# Shaping a nanobody against a ferredoxin oxidoreductase subunit

The target is the delta subunit of Desulfovibrio 2-oxoglutarate ferredoxin oxidoreductase: MSAEKKTFTVRVNAERCKACGYCKEMCPKQVYDFGEELNAAGYKYMAVVAMERCIGCRTCMMVCPDFATQVDDND

The starting binder is a 116-residue nanobody: QLQLVESGGGLVQAGGSMRLSCAASGTSSDNFYGWHRQAPGKQRELVAKIFFLLPDYDDSVKGRFTISRDNTKNTVYLQMNSLKVEDTAVYYCAALSSIYGYESYWGQGTQVTVSS

Backbone model:
């Protein structure tokens, strides 16, 4: 029981996000979905809906045209 | 299986320049490459990426860093100019490959140290 599952923190920069949907479509673990809020530019920005599913692959950071997603290692 | 090997890191004085290389081998990926970096005590951040030959940059490096790709050598480069102490980090090459279900692949990293 000493070996624990590696976990990650997933963040979206709401003001940078232009709601293109690429991170949602390309995430292999379905961590993202469109949120309920609009940012200042009027985009219904992406929300992190299942952070516990993240495997740390950082595909979302590579595909986001606006540099709006970030994946951090916990511990 | 795609393998990435970074080279070119080292010690450089502030204001200087350095070029990193990322040699890709194994099953071909013609898609996405990126350079991430992780400074001591900081989280890994994406600073530059390239889709085929189309580059893009984080604002913190725009105008100073240039990502490029040589398709004949299957190699991606990061030219870093006007280096600042804040650029000190381990730099990692990453690639997205569709051959194995959109998996990301990572190199071992190369240390860049910018001294004042």
């Amino acid at each position: 029981m000493s070996a624990e599952k590696k976990t990650f923190t997933v963040r979206v920069n709401a003001e940078r996000c232009k709601a293109c949907g690429y991170c949602k479509e390309m995430c292999p673990k379905q961590v993202y979905d469109f949120g309920e809020e609009l940012n200042a530019a009027g985009y219904k920005y992406m929300a992190v809906v299942a952070m516990e599913r993240c495997i740390g692959c950082r595909t979302c950071m590579m595909v986001c045209p606006d540099f709006a997603t970030q994946v951090d290692d916990n511990d | 299986q795609l393998q990435l090997v970074e080279s070119g890191g080292g010690l450089v004085q502030a204001g200087g320049s350095m070029r990193l290389s990322c040699a890709a081998s194994g099953t071909s990926s013609d898609n996405f490459y990126g350079w991430h970096r992780q400074a001591p005590g900081k989280q890994r951040e994406l600073v530059a990426k390239i889709f085929f030959l189309l580059p893009d940059y984080d604002d913190s490096v725009k105008g100073r860093f240039t990502i490029s790709r040589d398709n004949t050598k299957n190699t991606v480069y990061l030219q870093m100019n006007s280096l600042k102490v804040e650029d000190t980090a381990v730099y990692y090459c990453a690639a997205l490959s569709s051959i194995y279900g959109y998996e990301s692949y990572w190199g071992q990293g190369t240390q860049v140290t910018v001294s004042s």

The site centres on the target's helical residues Thr59, Met61, Met62 and Val63, with Met26, Arg58, Phe67 and Arg16 around them. Numbering runs sequentially along each chain, without an antibody scheme. All structures and outcomes here are computed predictions, and real binding may differ.

Each candidate is built on, and compared with, the best design so far, called the reference.

## The binding loops around the target helix

Q: What does p.Asp56Gly + p.Tyr57Leu + p.Leu96Phe do?

A: It ranks lower than the starting design. Binder Leu96 rests against target Thr59 and Met62, whereas Phe96 only grazes Met62. Binder Gly56 also gives up most of aspartate's contact with target Phe67. Looser packing in both places may explain the drop.

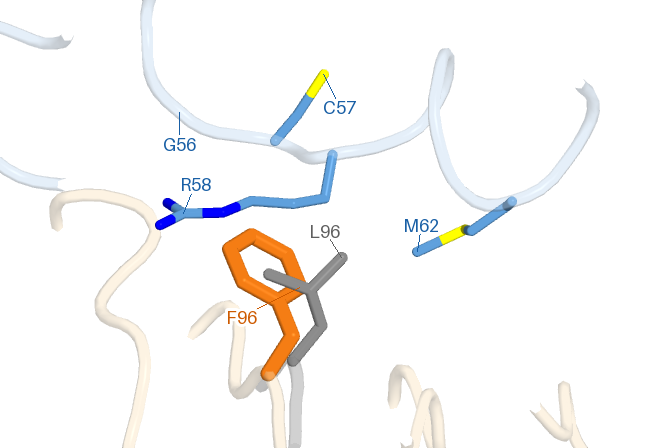
The site of p.Leu96Phe near target Arg58 and Met62, with the old binder laid onto the new pose (old side chain gray, new orange, target residues blue). These views use one predicted model apiece and draw its polar contacts as dashes; a bond that most other predictions lack is treated as absent in the text.

Q: How does p.Phe32Pro + p.Tyr57Phe + p.Ser104Met fare?

A: Predicted binding is about unchanged. Binder Met104 trades serine's hydrogen bond to the target Cys57 backbone for packing against target Arg58 and Met62, while binder Pro32 loses phenylalanine's contact with target Val63. Gains and losses may cancel, and the reference stays.

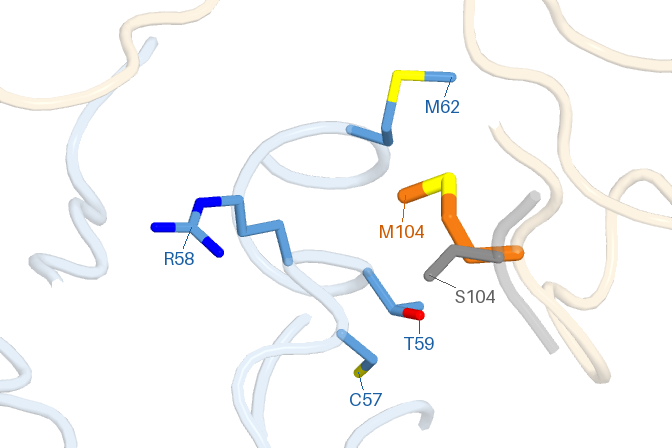
The replacement p.Ser104Met beside target Cys57, Arg58, Thr59 and Met62.

Q: What about p.Phe32Ile alone?

A: It ranks about level and is not kept. The smaller isoleucine only brushes target Met62 and Val63, which suggests that the original ring's packing against Val63 contributes little.

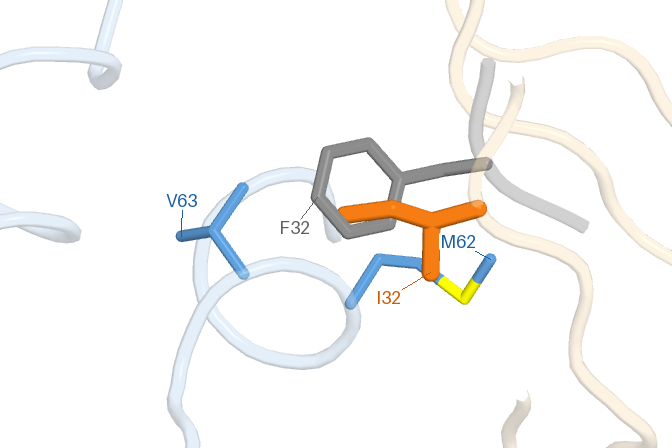
The replacement p.Phe32Ile with target Met62 and Val63.

Q: What follows from p.Lys49Trp + p.Asp58Asn + p.Ala95Tyr?

A: This candidate is far less likely to bind, by the model. In the reference, binder Lys49 hydrogen-bonds to the backbone of target Met62 and Cys64, and binder Asp58 forms a salt bridge with target Arg16. Removing both charges and adding bulky rings could disrupt that fit, but the model cannot place this binder reliably, so its contacts are unknown.

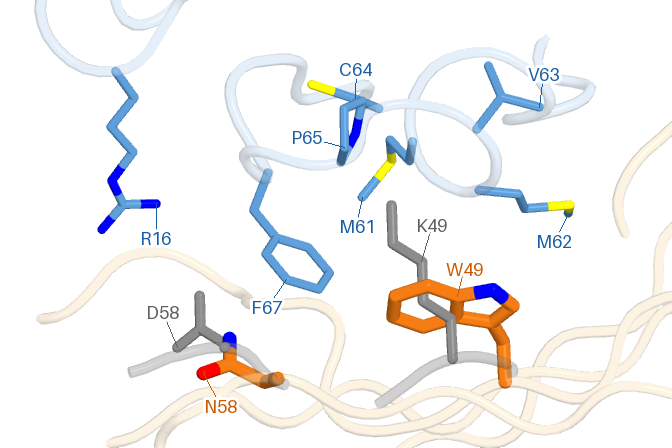
The replacements p.Lys49Trp + p.Asp58Asn with target Arg16, Met62, Cys64 and Phe67.

Q: Where does p.Phe32Ile + p.Phe51His + p.Asp56Ala rank?

A: It ranks higher and becomes the reference. Binder position 32 moves its packing from target Val63 to Met62, and binder Ala56 keeps the contact with target Phe67, perhaps suiting that nonpolar ring better than a carboxylate does. Binder position 51 has no lasting contact before or after. Elsewhere, binder Ser104 gains a hydrogen bond to target Thr59, and binder Arg44 no longer sits near the like charge of target Arg58. No single replacement can take the credit.

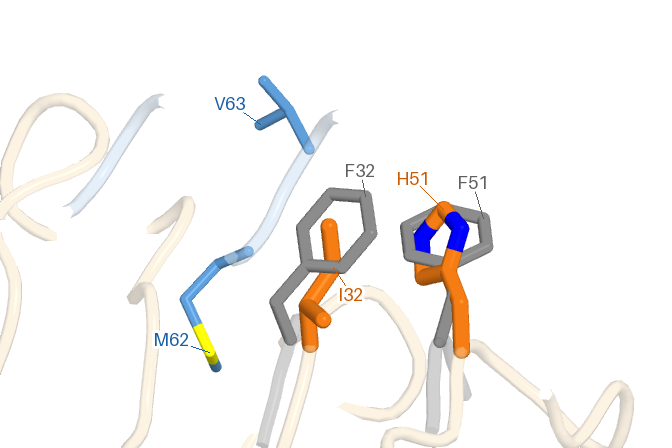
The replacements p.Phe32Ile + p.Phe51His with target Met62 and Val63.

## CDR3 and its neighbouring loops

Q: What is the effect of p.Gly101Pro?

A: It is predicted to strengthen binding and is carried forward. Neither residue holds a contact with the target. Binder Leu96 now reaches target Met26, although binder Ile32 loosens against target Met62 and binder Ser104 loses its hydrogen bonds. These contacts do not clearly explain the gain. Proline restricts the backbone far more than glycine, so it may steady CDR3 in a useful shape.

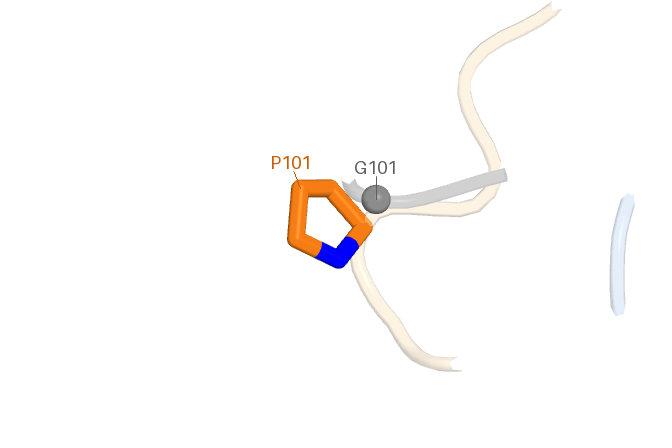
The replacement p.Gly101Pro, with no target residue near enough to draw.

Q: How does p.Gly34Tyr + p.Asp58Glu + p.Leu96Met compare?

A: It ranks far lower, and no dependable binding position emerges. Binder Gly34 lies just within reach of target Met62, so a tyrosine may not fit. The other replacements preserve charge or hydrophobicity but reshape the side chains that meet target Arg16, Met26, Thr59 and Met62. The cause remains uncertain.

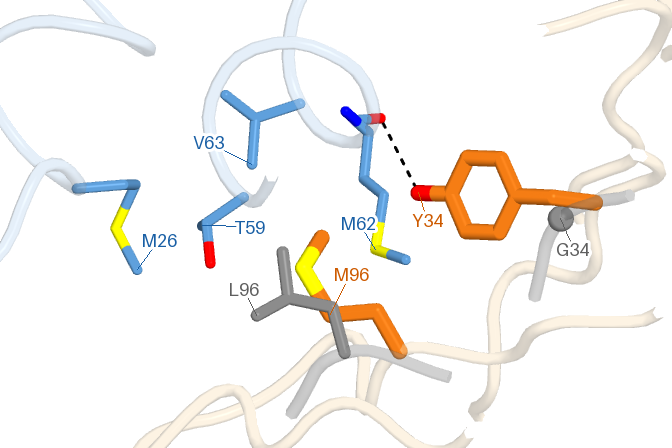
The replacements p.Gly34Tyr + p.Leu96Met with target Met26, Thr59, Met62 and Val63.

Q: What happens with p.Tyr57Phe + p.Asp58Val + p.Ser97Phe?

A: Binding is predicted to weaken. Binder Val58 still lies against target Phe67 but cannot reproduce aspartate's salt bridge to target Arg16. Binder positions 57 and 97 remain marginal contacts, making the lost charge pair the likeliest explanation.

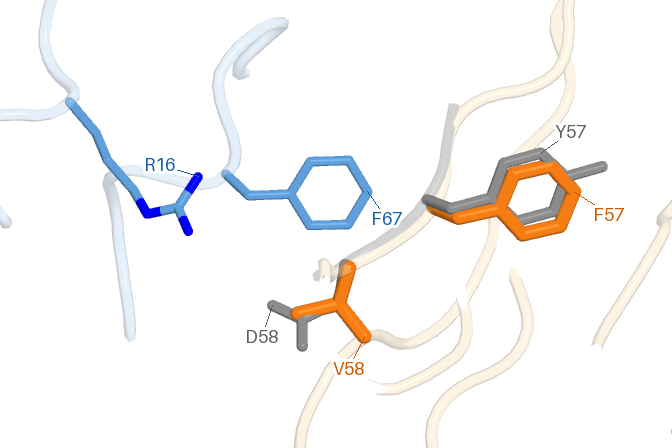
The replacements p.Tyr57Phe + p.Asp58Val with target Arg16 and Phe67.

Q: What does the model make of p.Ile32Thr + p.Gly34Pro + p.Ser97Asn?

A: It finds this candidate far less likely to bind. All three positions lose their faint target contacts. Binder His36 and Leu46 also let go of target Met62, and binder Leu96 of target Met26. New contacts, including binder Tyr33 on target Met62 and binder His51 on target Pro65, do not compensate. Proline at 34 may distort the backbone supporting this face.

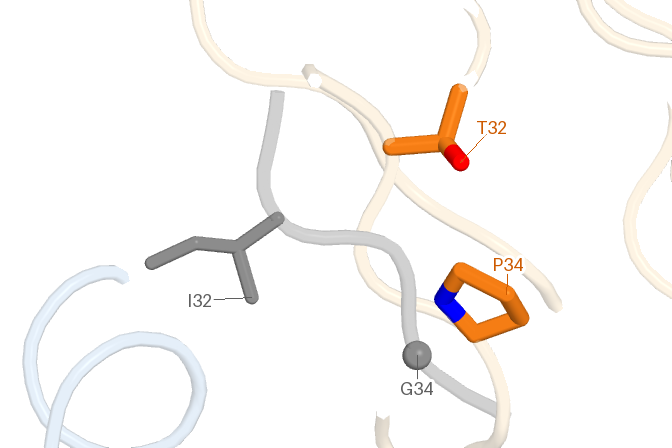
The replacements p.Ile32Thr + p.Gly34Pro, with the old binder laid onto the new pose and no target residue near enough to draw.

Q: And p.Ser97Thr + p.Tyr102Thr + p.Ser104Lys?

A: It ranks far below the reference. Binder Lys104 reaches further than serine, hydrogen-bonding to the backbone of target Cys57 and Arg58 and lying against Met62. However, binder Thr102 loses most of tyrosine's contact with target Met26, and binder Leu96 stops packing there too. Uncovering Met26 may be costly, as may placing a positive charge near target Arg58.

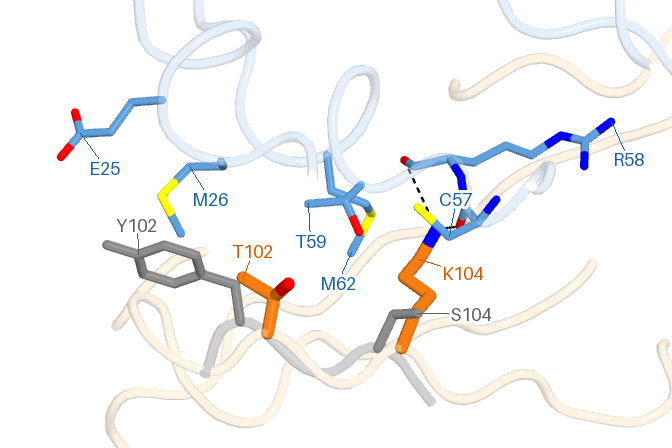
The replacements p.Tyr102Thr + p.Ser104Lys with target Met26, Cys57, Arg58 and Met62.

## CDR2 and the target's Arg16 and Phe67

Q: How does p.Ile32Val + p.Asp58Leu + p.Ser104Trp turn out?

A: It is predicted to weaken binding greatly. Light contacts become closer ones, with binder Val32 against target Met62 and binder Trp104 against target Ile55 and Cys57. But binder Leu58 loses the salt bridge to target Arg16 and most of the contact with Phe67. Extra packing elsewhere seems a poor exchange for these interactions.

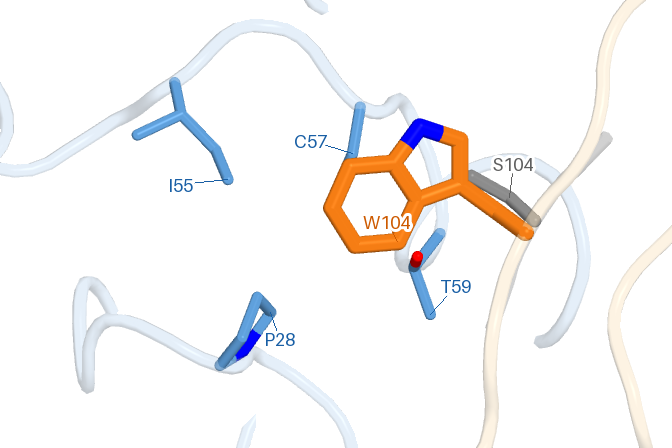
The replacement p.Ser104Trp with target Pro28, Ile55, Cys57 and Thr59.

Q: What comes of p.Lys49Asn + p.Ala56Lys + p.Asp58Thr?

A: By the model, this candidate is less likely to bind. Binder Asn49 keeps the hydrogen bond to the target Met62 backbone but lacks the longer lysine's bond to Cys64 and its packing against Met62 and Phe67. Binder Thr58 loses the salt bridge to target Arg16. These losses probably outweigh the additions, which include binder Lys56 reaching target Pro65 and binder Tyr102 hydrogen-bonding to target Glu25.

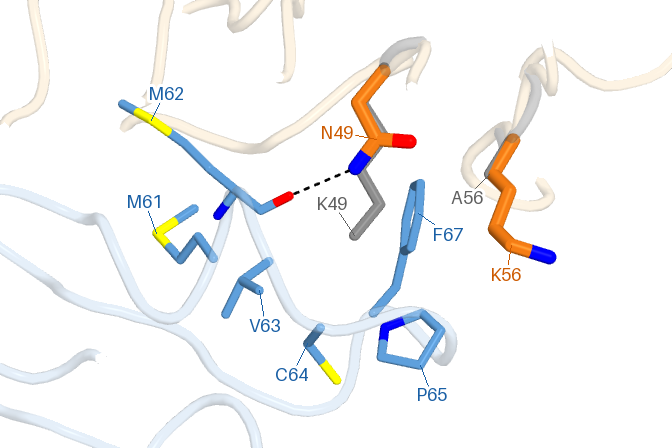
The replacements p.Lys49Asn + p.Ala56Lys with target Met62, Cys64, Pro65 and Phe67.

## Binder position 96 and the target's methionines

Q: What does p.Ile32Trp + p.Tyr33Trp + p.Leu96Glu change?

A: The candidate ranks far lower, and the binder shifts on the target. Where leucine covers target Met26, Thr59 and Met62, binder Glu96 instead forms a salt bridge with target Arg58. Binder Trp32 settles against target Met61 and Met62, while binder Gln43 loses target Asp72 and Asp73. A charge probably suits leucine's largely nonpolar patch poorly, though the tryptophans could also drive the shift.

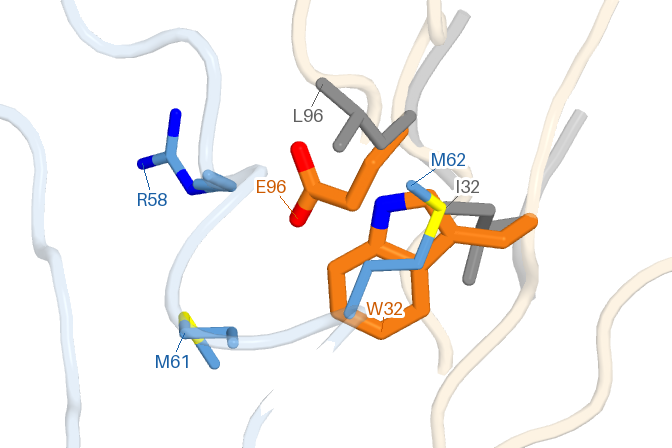
The replacements p.Ile32Trp + p.Leu96Glu with target Arg58, Met61 and Met62, the old binder laid onto the new pose.

Q: Where does p.Ile32Val + p.Leu96His + p.Tyr102Phe stand?

A: Binding is predicted to weaken sharply. Binder Phe102 still meets target Met26, and binder Val32 rests on target Met62. Binder His96 keeps target Thr59 and Met62 but exchanges Met26 for Arg58, while binder Ala94 loses Met62. Histidine's polarity may be unwelcome here, although these modest changes do not fully explain so large a drop.

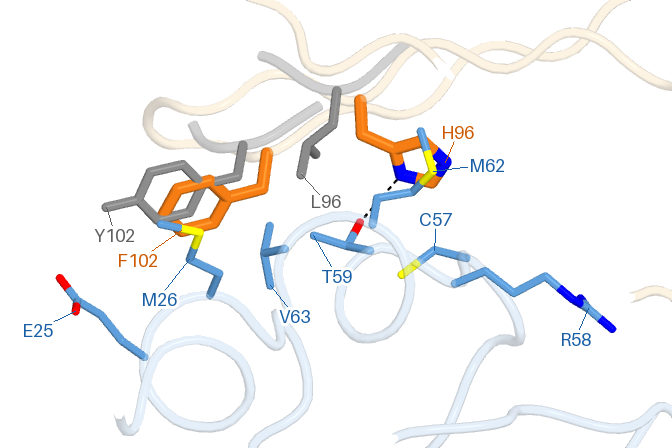
The replacements p.Leu96His + p.Tyr102Phe with target Met26, Arg58, Thr59 and Met62.

Q: What is predicted for p.Asn31Tyr + p.Leu96Phe + p.Ser97Asn?

A: It ranks lower. Binder Phe96 keeps leucine's partners and adds target Val63. Binder position 31 remains without a stable contact, and binder Asn97 loses only serine's glancing touch on target Met26. The contacts do not account for the result.

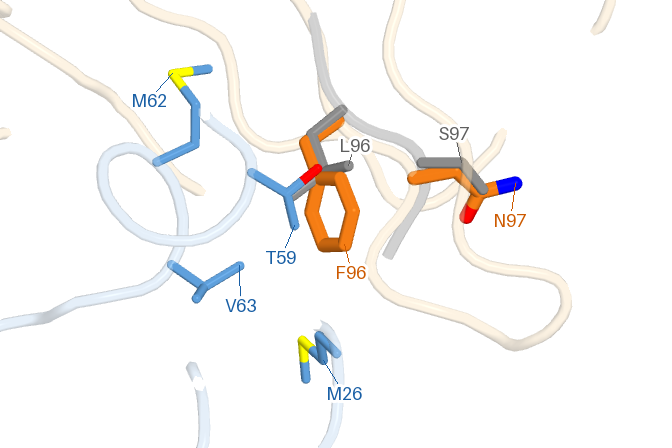
The replacements p.Leu96Phe + p.Ser97Asn with target Met26, Thr59, Met62 and Val63.

Q: How does p.Tyr33Met + p.Leu96Phe + p.Ser104Met fare?

A: It is more likely to bind, by the model, and becomes the reference. Binder Phe96 again spans target Met26, Thr59, Met62 and Val63. Binder Met104 replaces serine's faint contacts with packing against target Arg58, Thr59 and Met62. Binder position 33 still only skims target Met62, and binder Leu46 stops packing there. Phe96 and Met104 may together form a broader nonpolar surface over the helix. Both also appear in candidates that bring no gain, so any benefit seems to depend on their surroundings.

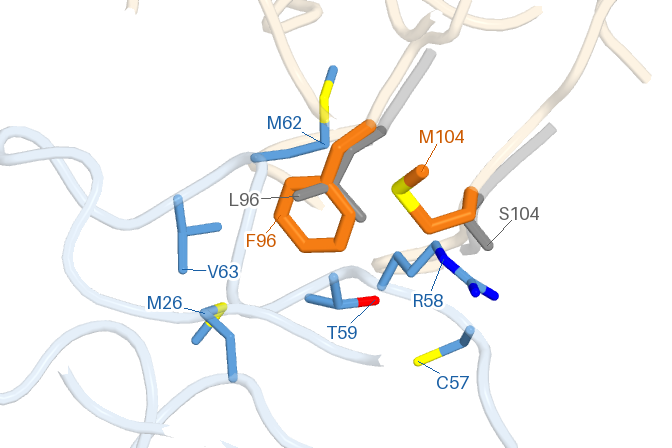
The replacements p.Leu96Phe + p.Ser104Met with target Met26, Arg58, Thr59, Met62 and Val63.

## The whole interface

The best design carries p.Phe32Ile + p.Tyr33Met + p.Phe51His + p.Asp56Ala + p.Leu96Phe + p.Gly101Pro + p.Ser104Met. It ranks far higher than the start, and its interface is confidently predicted.

Its sequence is: QLQLVESGGGLVQAGGSMRLSCAASGTSSDNIMGWHRQAPGKQRELVAKIHFLLPAYDDSVKGRFTISRDNTKNTVYLQMNSLKVEDTAVYYCAAFSSIYPYEMYWGQGTQVTVSS

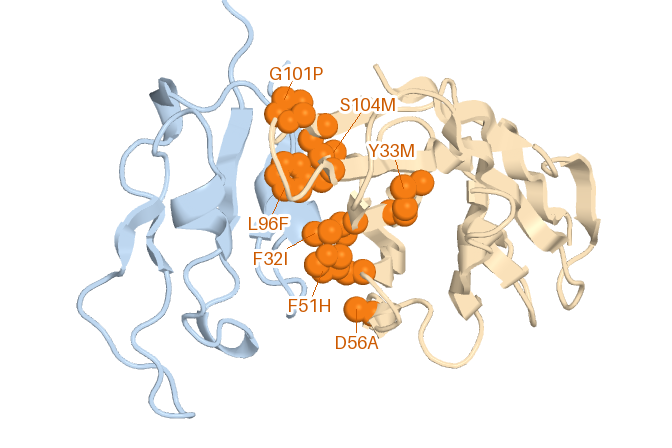
The final complex, with the target pale blue, the binder pale orange and side chains that differ from the start as orange spheres.

The predictions favor nonpolar cover around target Met62, supplied by binder Ile32, Ala94, Phe96 and Met104, together with proline at 101, which helps without a direct contact. The binder's framework also takes part: His36 and Leu46 meet the target helix, Trp106 meets target Arg58, and Gln43 and Arg44 hydrogen-bond to a target strand.

Around target Phe67, they favor a long hydrogen-bond donor, lysine, at binder position 49, accept a small alanine at 56, and favor aspartate at 58. Every candidate replacing that aspartate ranks lower, though always alongside other replacements. In the best design, binder Asp59 takes over the salt bridge, suggesting that an acidic side chain should stay within reach of target Arg16.

With the caution that these changes come in combinations, the predictions argue against polar or charged residues at binder position 96, tyrosine or proline at 34, replacing Lys49, and leaving target Met26 uncovered.